Researcher: A phenylalanine flanked by proline marks a site in the loops of our target, a carbonic anhydrase from Liquorilactobacillus.

The target sequence is: MLDYQQQGKWPAQLDPWQSPIKINSAAVQRVETTTQPFKVITPYHFESVEHHGNNLQFNGSGKVQLLGRLFEFKQLHFHFPAEHCLNDRIFPCEWHFVHQDMIGHLAVVAFGVVPGENTPALAPLYHSFALTEGQKKSFSLEIDLKKIVAEQTSGFYNYLGSLTTPPLTRGVEWWVAAEPLTAAQGQLAELARPFSTPNARACQPVMQRPIRLYTTENL

The starting minibinder is: MSKVKKYLKFVAKKFFGKEVVESFVQYGLDNFEEGYQLFEGLYKEGAFDHDHDHDHDHDHDDDYSPEEIEKMRKEFEKAAKEKLKNKKN

Predicted structure:
């Protein structure tokens, strides 16, 4: 279990190009394209859930192309509250879909979550699962991420950053949804109930990194 | 309990349920910049627009008038802005 109250002492804190960051939509490079910069190739399938100390991790598989490069989904986890700040807003929750390419490069697709209507495809994720640290159990869910992206966001902010937990390794490609998902208040409360402390790293300096907004045009 | 802490507790109870209220209150107290961005967003979503008297078990944290809530919110905003100003220096 990580101690987020001591995050200022984590190794590699002085490395540049860290995550999370603050994103201002007025200060990003807007990229217009006729090709899909974010293309879900296969549905995402979950096989297990495990207690990682500060959150749950949902392990699975799936495929996405990011600017034409193929990545495989590995795991989903959450942060309470969200880690990224979008237009001076930090959401109460942030989902991180973690992916890896053939040579080990990481890409994270992140969605903030606000209270609102239940999103039925994601509803099975919002449970406490009655696990203790280090326990893992079978969990089966298939989500159509293509449909979620098409219905819930107009685009993604893309930038190069890091893991948000030790070892804070750089070279992580971030794709942060421009709009949050919704979940019922009771769903957020249920997911958060077993985790008594916030698990969000503070925002890091952008340090002149390019931040690009890619739109996900559907027709 | 300071006006800031009272405000954070009031907001957290509306969105996160009883079990996690204290952890989100502590987040807001420890991280005034990020806490402000979280709680201001939740406040603006209208969860506190004064039609919720019959939705809650009564306790001391739910007794605030709209004017009192706004005063507490402004104290939090002031504290957060002061932290931001000092951080830039």
């Amino acid at each position: 279990m990580l101690d987020y109250q001591q995050q200022g002492k984590w190794p590699a804190q002085l490395d540049p190009w860290q995550s999370p960051i603050k994103i201002n939509s007025a200060a990003v490079q807007r990229v217009e394209t006729t090709t899909q910069p974010f293309k879900v190739i296969t549905p995402y399938h979950f096989e297990s859930v495990e207690h990682h100390g500060n959150n749950l991790q949902f392990n699975g598989s799936g495929k996405v192309q990011l600017l034409g490069r193929l990545f495989e989904f590995k795991q989903l986890h959450f942060h309470f509250p969200a880690e990224h700040c979008l237009n001076d807003r930090i959401f109460p929750c942030e989902w991180h879909f973690v992916h890896q390419d053939m040579i080990g490069h990481l890409a994270v697709v992140a969605f903030g979550v606000v209270p609102g209507e239940n999103t039925p495809a994601l509803a099975p994720l919002y449970h406490s699962f009655a696990l203790t640290e280090g326990q893992k159990k079978s969990f089966s869910l298939e989500i159509d991420l293509k449909k979620i992206v098409a219905e819930q966001t107009s685009g993604f902010y893309n930038y190069l950053g890091s893991l948000t937990t030790p070892p804070l390794t750089r070279g992580v490609e971030w794709w942060v949804a421009a709009e949050p998902l919704t979940a019922a208040q009771g769903q957020l409360a249920e997911l958060a109930r077993p985790f008594s402390t916030p698990n969000a790293r503070a925002c890091q300096p952008v340090m002149q990194r390019p931040i690009r907004l890619y739109t996900t045009e559907n027709l | 309990m300071s006006k800031v802490k009272k405000y954070l507790k009031f907001v957290a109870k509306k969105f996160f349920g009883k079990e996690v209220v204290e952890s989100f209150v502590q987040y807001g107290l420890d991280n005034f910049e990020e806490g402000y961005q979280l709680f201001e967003g939740l406040y603006k979503e209208g969860a506190f627009d004064h039609d919720h008297d019959h939705d809650h078990d009564h306790d001391h944290d739910d007794d605030y008038s709209p004017e009192e809530i706004e005063k507490m919110r402004k104290e939090f905003e002031k504290a957060a802005k002061e932290k931001l100003k000092n951080k830039k220096n």

Modeller: The structures and binding changes here are all predictions, not measurements. Each mutant is built on, and compared with, the best design so far, called the reference.

Researcher: Binder Phe16, in helix 1, rests on target Pro92, and binder Phe24, in helix 2, on target Phe80 and Pro81. Would F16R/F24L make the binder better?

Modeller: Probably not; it looks far worse, with no reliable bound arrangement. A charge and a smaller side chain may both suit this nonpolar patch poorly, but their effects cannot be separated.

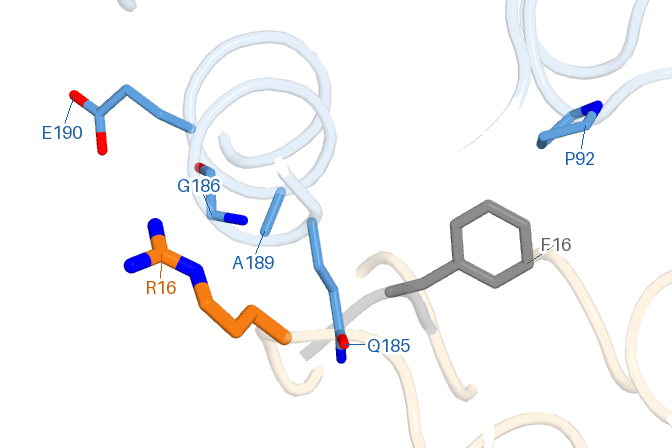
F16R overlaid on the reference pose near target Pro92 and Ala189, with the old side chain gray, the new one orange and target residues blue. Here and below, any dashes link polar atoms that lie close in one sampled model; the discussion ignores those that don't recur across predictions.

Researcher: Binder Phe15 lies against target Pro115. Would F15T help or hurt the interaction?

Modeller: Neither, really; predicted binding is about the same, so the reference stays. Threonine only grazes target Pro92 and Gln185, which suggests the ring is dispensable.

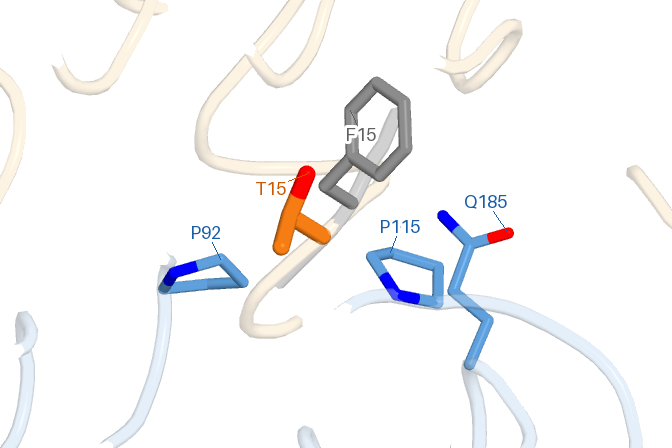
F15T with target Pro92, Pro115 and Gln185.

Researcher: Binder Gln37, in helix 3, touches target Cys85, Asp88, Arg89 and Ile90. How does Q37T compare with the reference in affinity?

Modeller: It is predicted to fall short. Threonine keeps those contacts except Cys85. It branches close to the backbone, which may suit both the helix and the facing loop poorly.

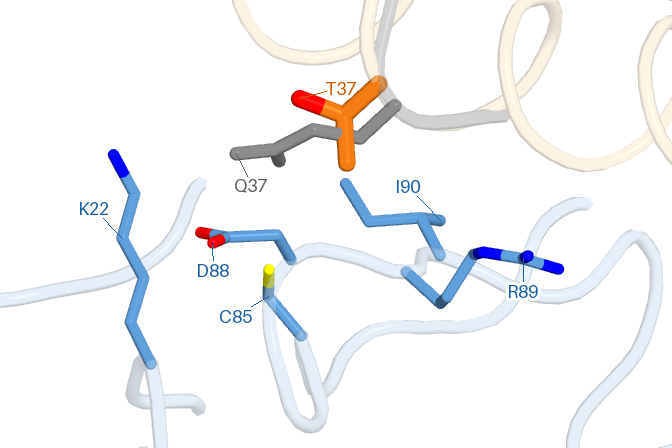
Q37T with target Cys85, Asp88, Arg89 and Ile90.

Researcher: Characterise the effect on binding of Q37A, which replaces that same glutamine.

Modeller: Favourable: predicted binding improves, and this becomes the reference. Alanine touches only target Arg89 and Ile90, so a small, helix-friendly residue seems to matter more here than broad contact.

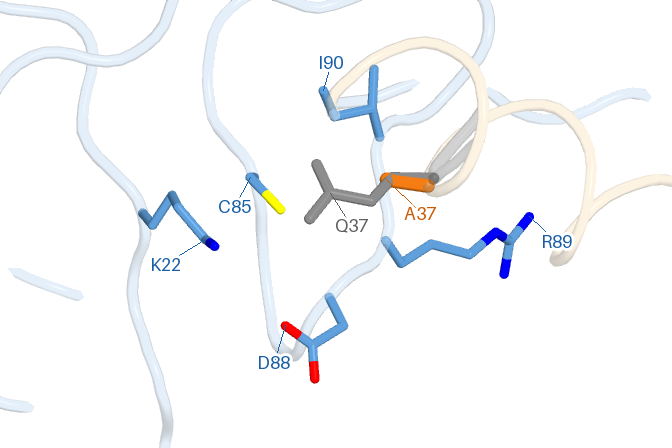
Q37A with target Cys85, Asp88, Arg89 and Ile90.

Researcher: Binder Phe15 still meets target Pro115, and binder Glu45 forms a salt bridge with target Arg89. Would dropping F15T/E45D from the panel mean missing a better binder?

Modeller: Yes, keep it; it is predicted to bind better, and both substitutions carry forward. Thr15 sits against target Pro92, Asp45 retains the bridge, and binder Phe16 gains target Phe80. The shorter acid may help, since F15T alone looks neutral, but that comparison lacks Ala37, so the credit stays uncertain.

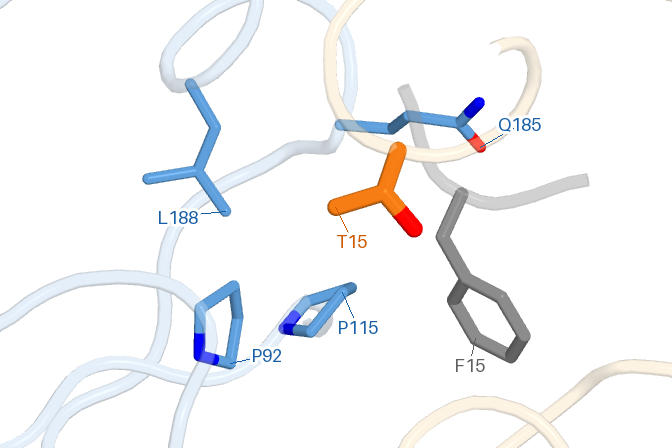
F15T with target Pro92, Pro115, Gln185 and Leu188.

Researcher: Binder Phe16 now contacts target Phe80 and Pro92. Binder Ala37 touches target Arg89 and Ile90, and shares a backbone hydrogen bond with the latter. Would F16G/A37P improve the binder?

Modeller: Probably not; it looks much worse, and no convincing complex emerges. Glycine removes the ring's packing and proline tends to break helices; either could be responsible.

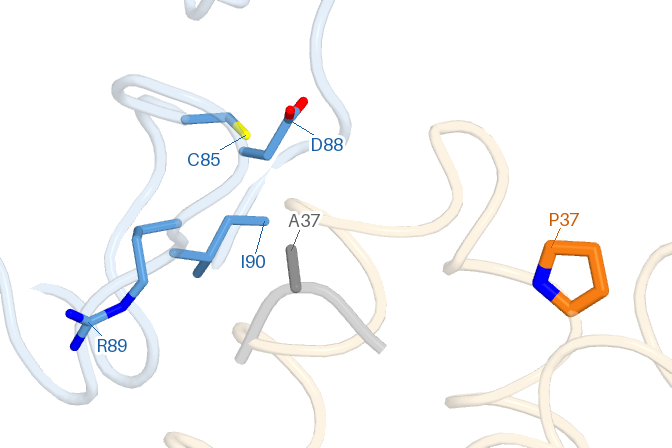
A37P overlaid on the reference pose near target Arg89 and Ile90.

Researcher: The backbone of binder Lys14 hydrogen-bonds to target Gln185. Would K14G help or hurt?

Modeller: Hurt, and badly, by prediction. The hydrogen bond survives, so the contacts don't explain the loss. Glycine's flexibility may loosen helix 1.

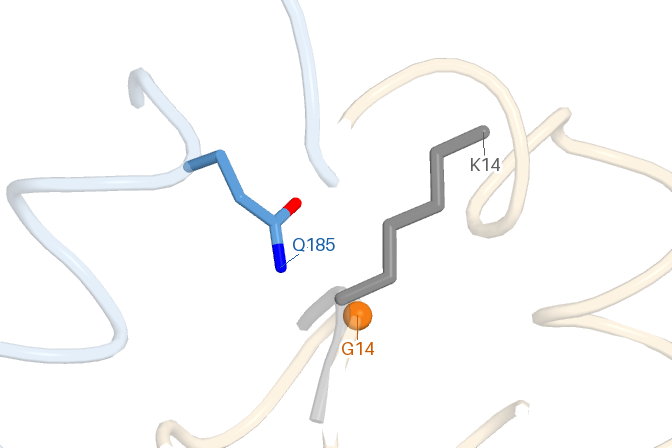
K14G with target Gln185.

Researcher: Binder Glu34, in helix 3, leans on target Ile90. How does E34D compare in affinity?

Modeller: Its predicted affinity closely matches the reference, which stays. Aspartate still reaches Ile90, so the extra length seems unnecessary.

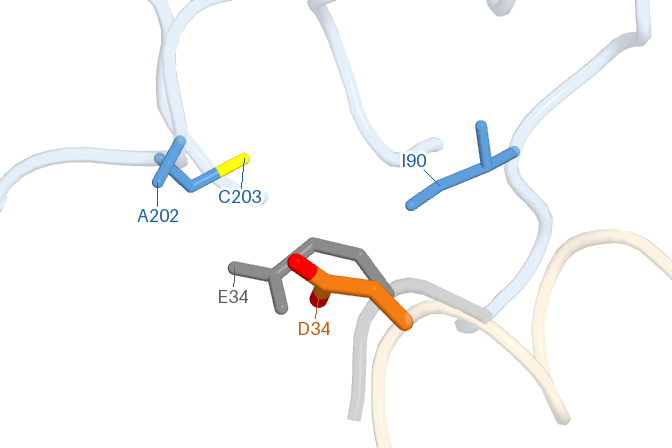
E34D with target Ile90, Ala202 and Cys203.

Researcher: Characterise the effect of E34L at that same contact with target Ile90.

Modeller: Very unfavourable: modelled binding suffers greatly. Leucine also touches Ile90, so contacts alone give no reason. The position may be partly exposed to water and prefer an acid, despite its hydrophobic neighbour.

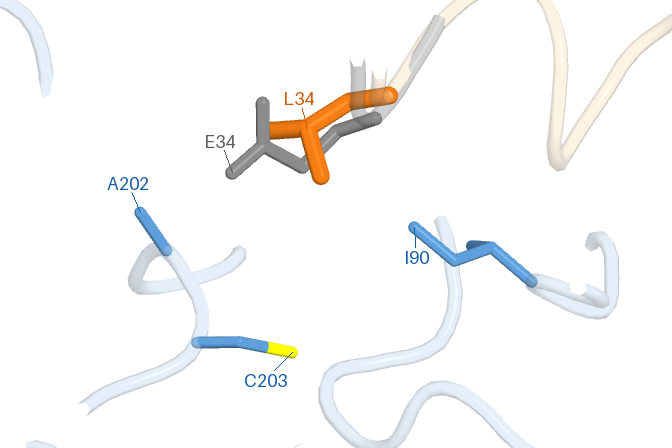
E34L with target Ile90, Ala202 and Cys203.

Researcher: Binder Ala37 sits against target Arg89 and Ile90. I'm tempted to drop A37E. Would I miss a better binder?

Modeller: No, drop it; predicted binding declines steeply. Glutamate adds contacts with target Cys85 and Asp88, and binder Phe24 gains contact with target Pro81. But the new carboxylate lies close to that of Asp88, and repulsion probably outweighs the added packing.

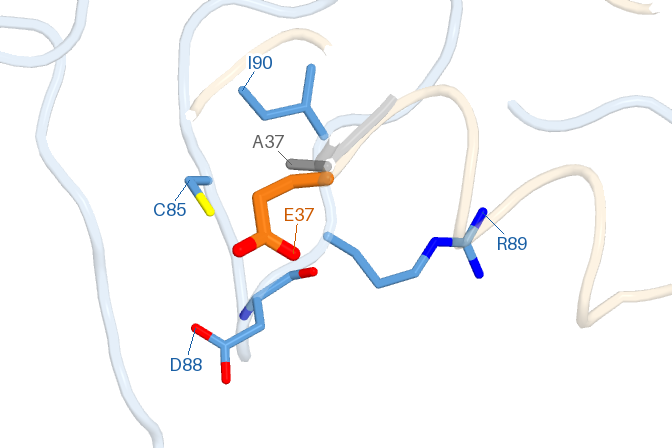
A37E with target Cys85, Asp88, Arg89 and Ile90.

Researcher: Binder Phe16 nestles against target Phe80 and Pro92. Would F16Y make the binder better?

Modeller: Probably, yes, and it becomes the reference. Tyrosine keeps both contacts and adds a hydrogen bond to the backbone of Pro92. The predicted gain likely comes from satisfying a backbone carbonyl without sacrificing aromatic packing.

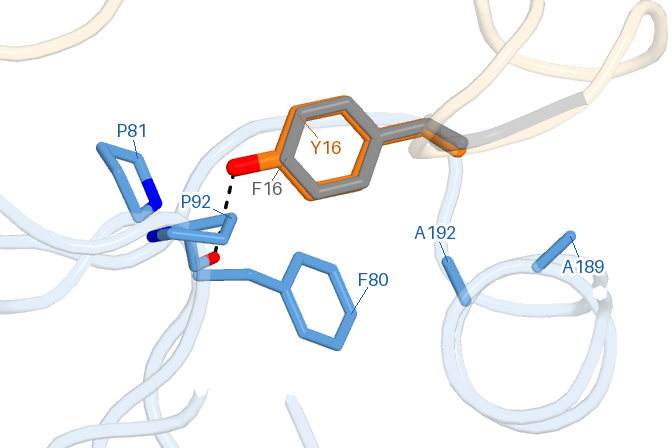
F16Y with target Phe80, Pro81 and Pro92.

Researcher: With Tyr16 in the binder, its Glu34 still touches target Ile90. Would E34D help or hurt now?

Modeller: Neither, really, in the prediction, so Glu34 stays. Aspartate again preserves the contact and the charge, which apparently suffices.

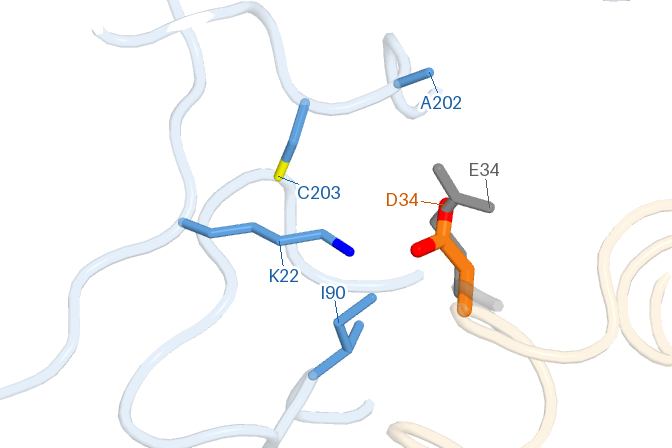
E34D with target Lys22, Ile90, Ala202 and Cys203.

Researcher: Binder Lys5, in helix 1, has no lasting contact with the target. How does K5E compare with the reference?

Modeller: Computed affinity is about level, and the substitution is not kept. Glutamate makes no consistent contact either, so the charge reversal is probably too remote to matter.

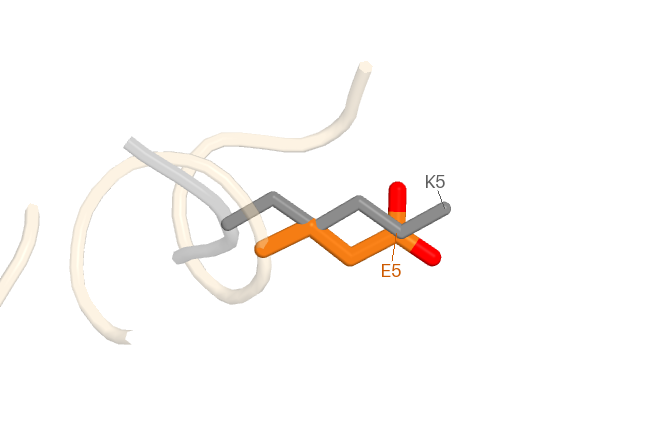
K5E, with no target residue near enough to draw.

Researcher: Binder Leu38, in helix 3, fits against target Pro81, Ile90 and Pro92. Characterise the effect of L38F.

Modeller: Strongly unfavourable: predicted binding suffers, and the binder cannot be placed with confidence. A larger, rigid ring may not fit the space that leucine fills.

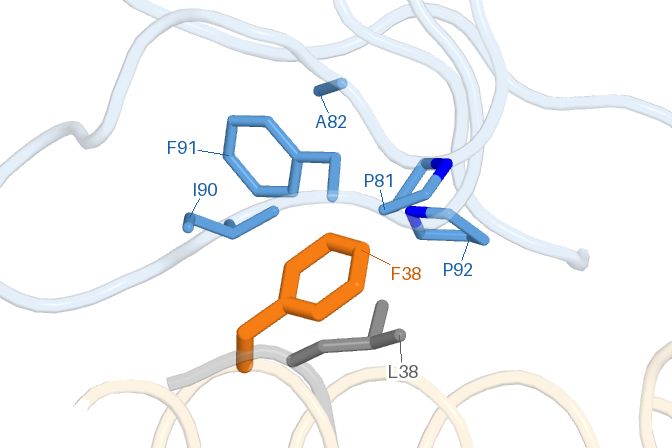
L38F overlaid on the reference pose near target Pro81, Ile90 and Pro92.

Researcher: Binder Tyr16 touches target Phe80 and Pro92 and hydrogen-bonds to the proline's backbone. Would leaving out Y16Q mean missing a better binder?

Modeller: No, leave it out; expected binding falls sharply, with no dependable docking. Glutamine can also donate a hydrogen bond, so the missing ring is the likely problem.

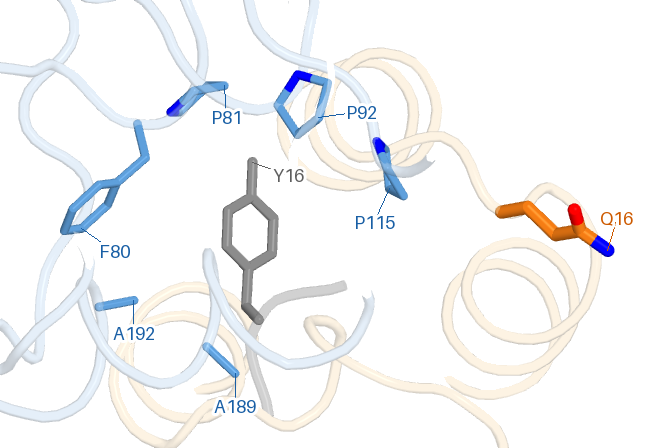
Y16Q overlaid on the reference pose near target Phe80, Pro81 and Pro92.

Researcher: Binder Phe32, in helix 3, makes no persistent target contact. Would F32L make the binder better?

Modeller: Probably, yes; predicted binding improves, making this the reference. Leu32 has no regular contact either, but binder Thr15 gains packing against target Pro115 and a backbone-to-backbone hydrogen bond with target Ala189. The effect may be indirect, through how the binder's helices settle together.

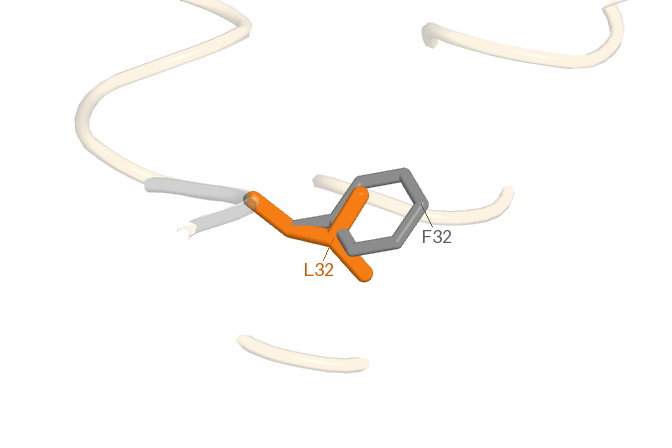
F32L, with no target residue near enough to draw.

Researcher: Binder Phe24 covers target Phe80, Pro81 and Pro198. Would F24P help or hurt?

Modeller: It is predicted to hurt severely, leaving no trustworthy bound structure. Proline removes the aromatic ring and lacks the backbone hydrogen that a helix uses, so it probably costs packing and distorts helix 2.

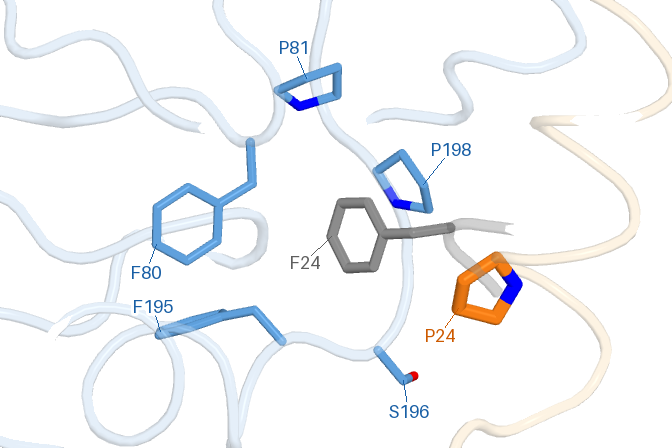
F24P overlaid on the reference pose near target Phe80, Pro81 and Pro198.

Researcher: Binder Lys14 now only brushes target Gln185 and Ala189. How does K14H compare in affinity?

Modeller: It falls short of the reference in the prediction. Histidine just skims Gln185. Binder Leu42 gains target Pro115, but binder Thr15 loses both Pro115 and its hydrogen bond to Ala189, and binder Val20 loses target Ser196. Like glycine, histidine favours helices less than lysine does, so this position may help hold its neighbours in place.

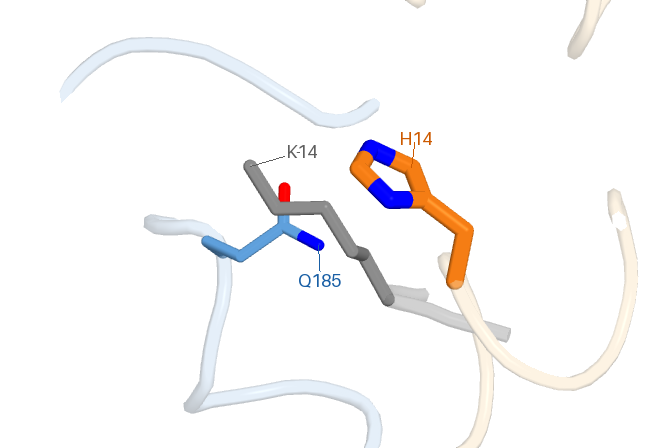
K14H with target Gln185.

Researcher: Which design comes out best overall?

Modeller: The one carrying F15T/F16Y/F32L/Q37A/E45D. It is predicted to bind far better than the starting design, and its interface is modelled with confidence.

Its sequence is: MSKVKKYLKFVAKKTYGKEVVESFVQYGLDNLEEGYALFEGLYKDGAFDHDHDHDHDHDHDDDYSPEEIEKMRKEFEKAAKEKLKNKKN

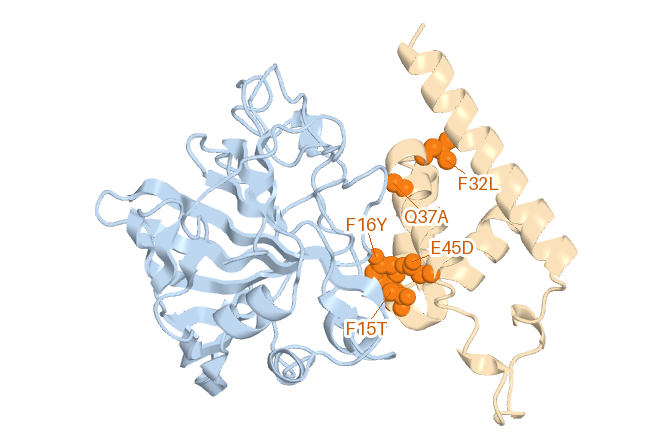
The whole final complex, with the target pale blue, the binder pale orange and the side chains that differ from the start as orange spheres.

Researcher: What does this target want from a binder?

Modeller: The predictions favour well-fitted nonpolar side chains over target Phe80, Pro81, Ile90 and Pro92. In the binder, that means an aromatic ring at 16, preferably tyrosine for its hydrogen bond, and leucine rather than phenylalanine at 38. Binder Phe24 and Tyr27 extend the packing to target Pro198, though no mutant cleanly tests the need for either ring.

Facing the target loop from Asp88 to Ile90, the predictions prefer a small alanine at binder position 37 and either acid at 34. Salt bridges join binder Asp45 to target Arg89 and binder Glu33 to target Lys22. Binder Thr15 offers compact packing and a backbone hydrogen bond, while the binder's Lys14 and Leu32 seem to support the fit indirectly.

The predictions argue against losing the ring at binder position 16, adding bulk at 38, putting leucine at 34, or placing threonine or a negative charge at 37, beside target Asp88. They also disfavour glycine or proline at the helical interface positions tried.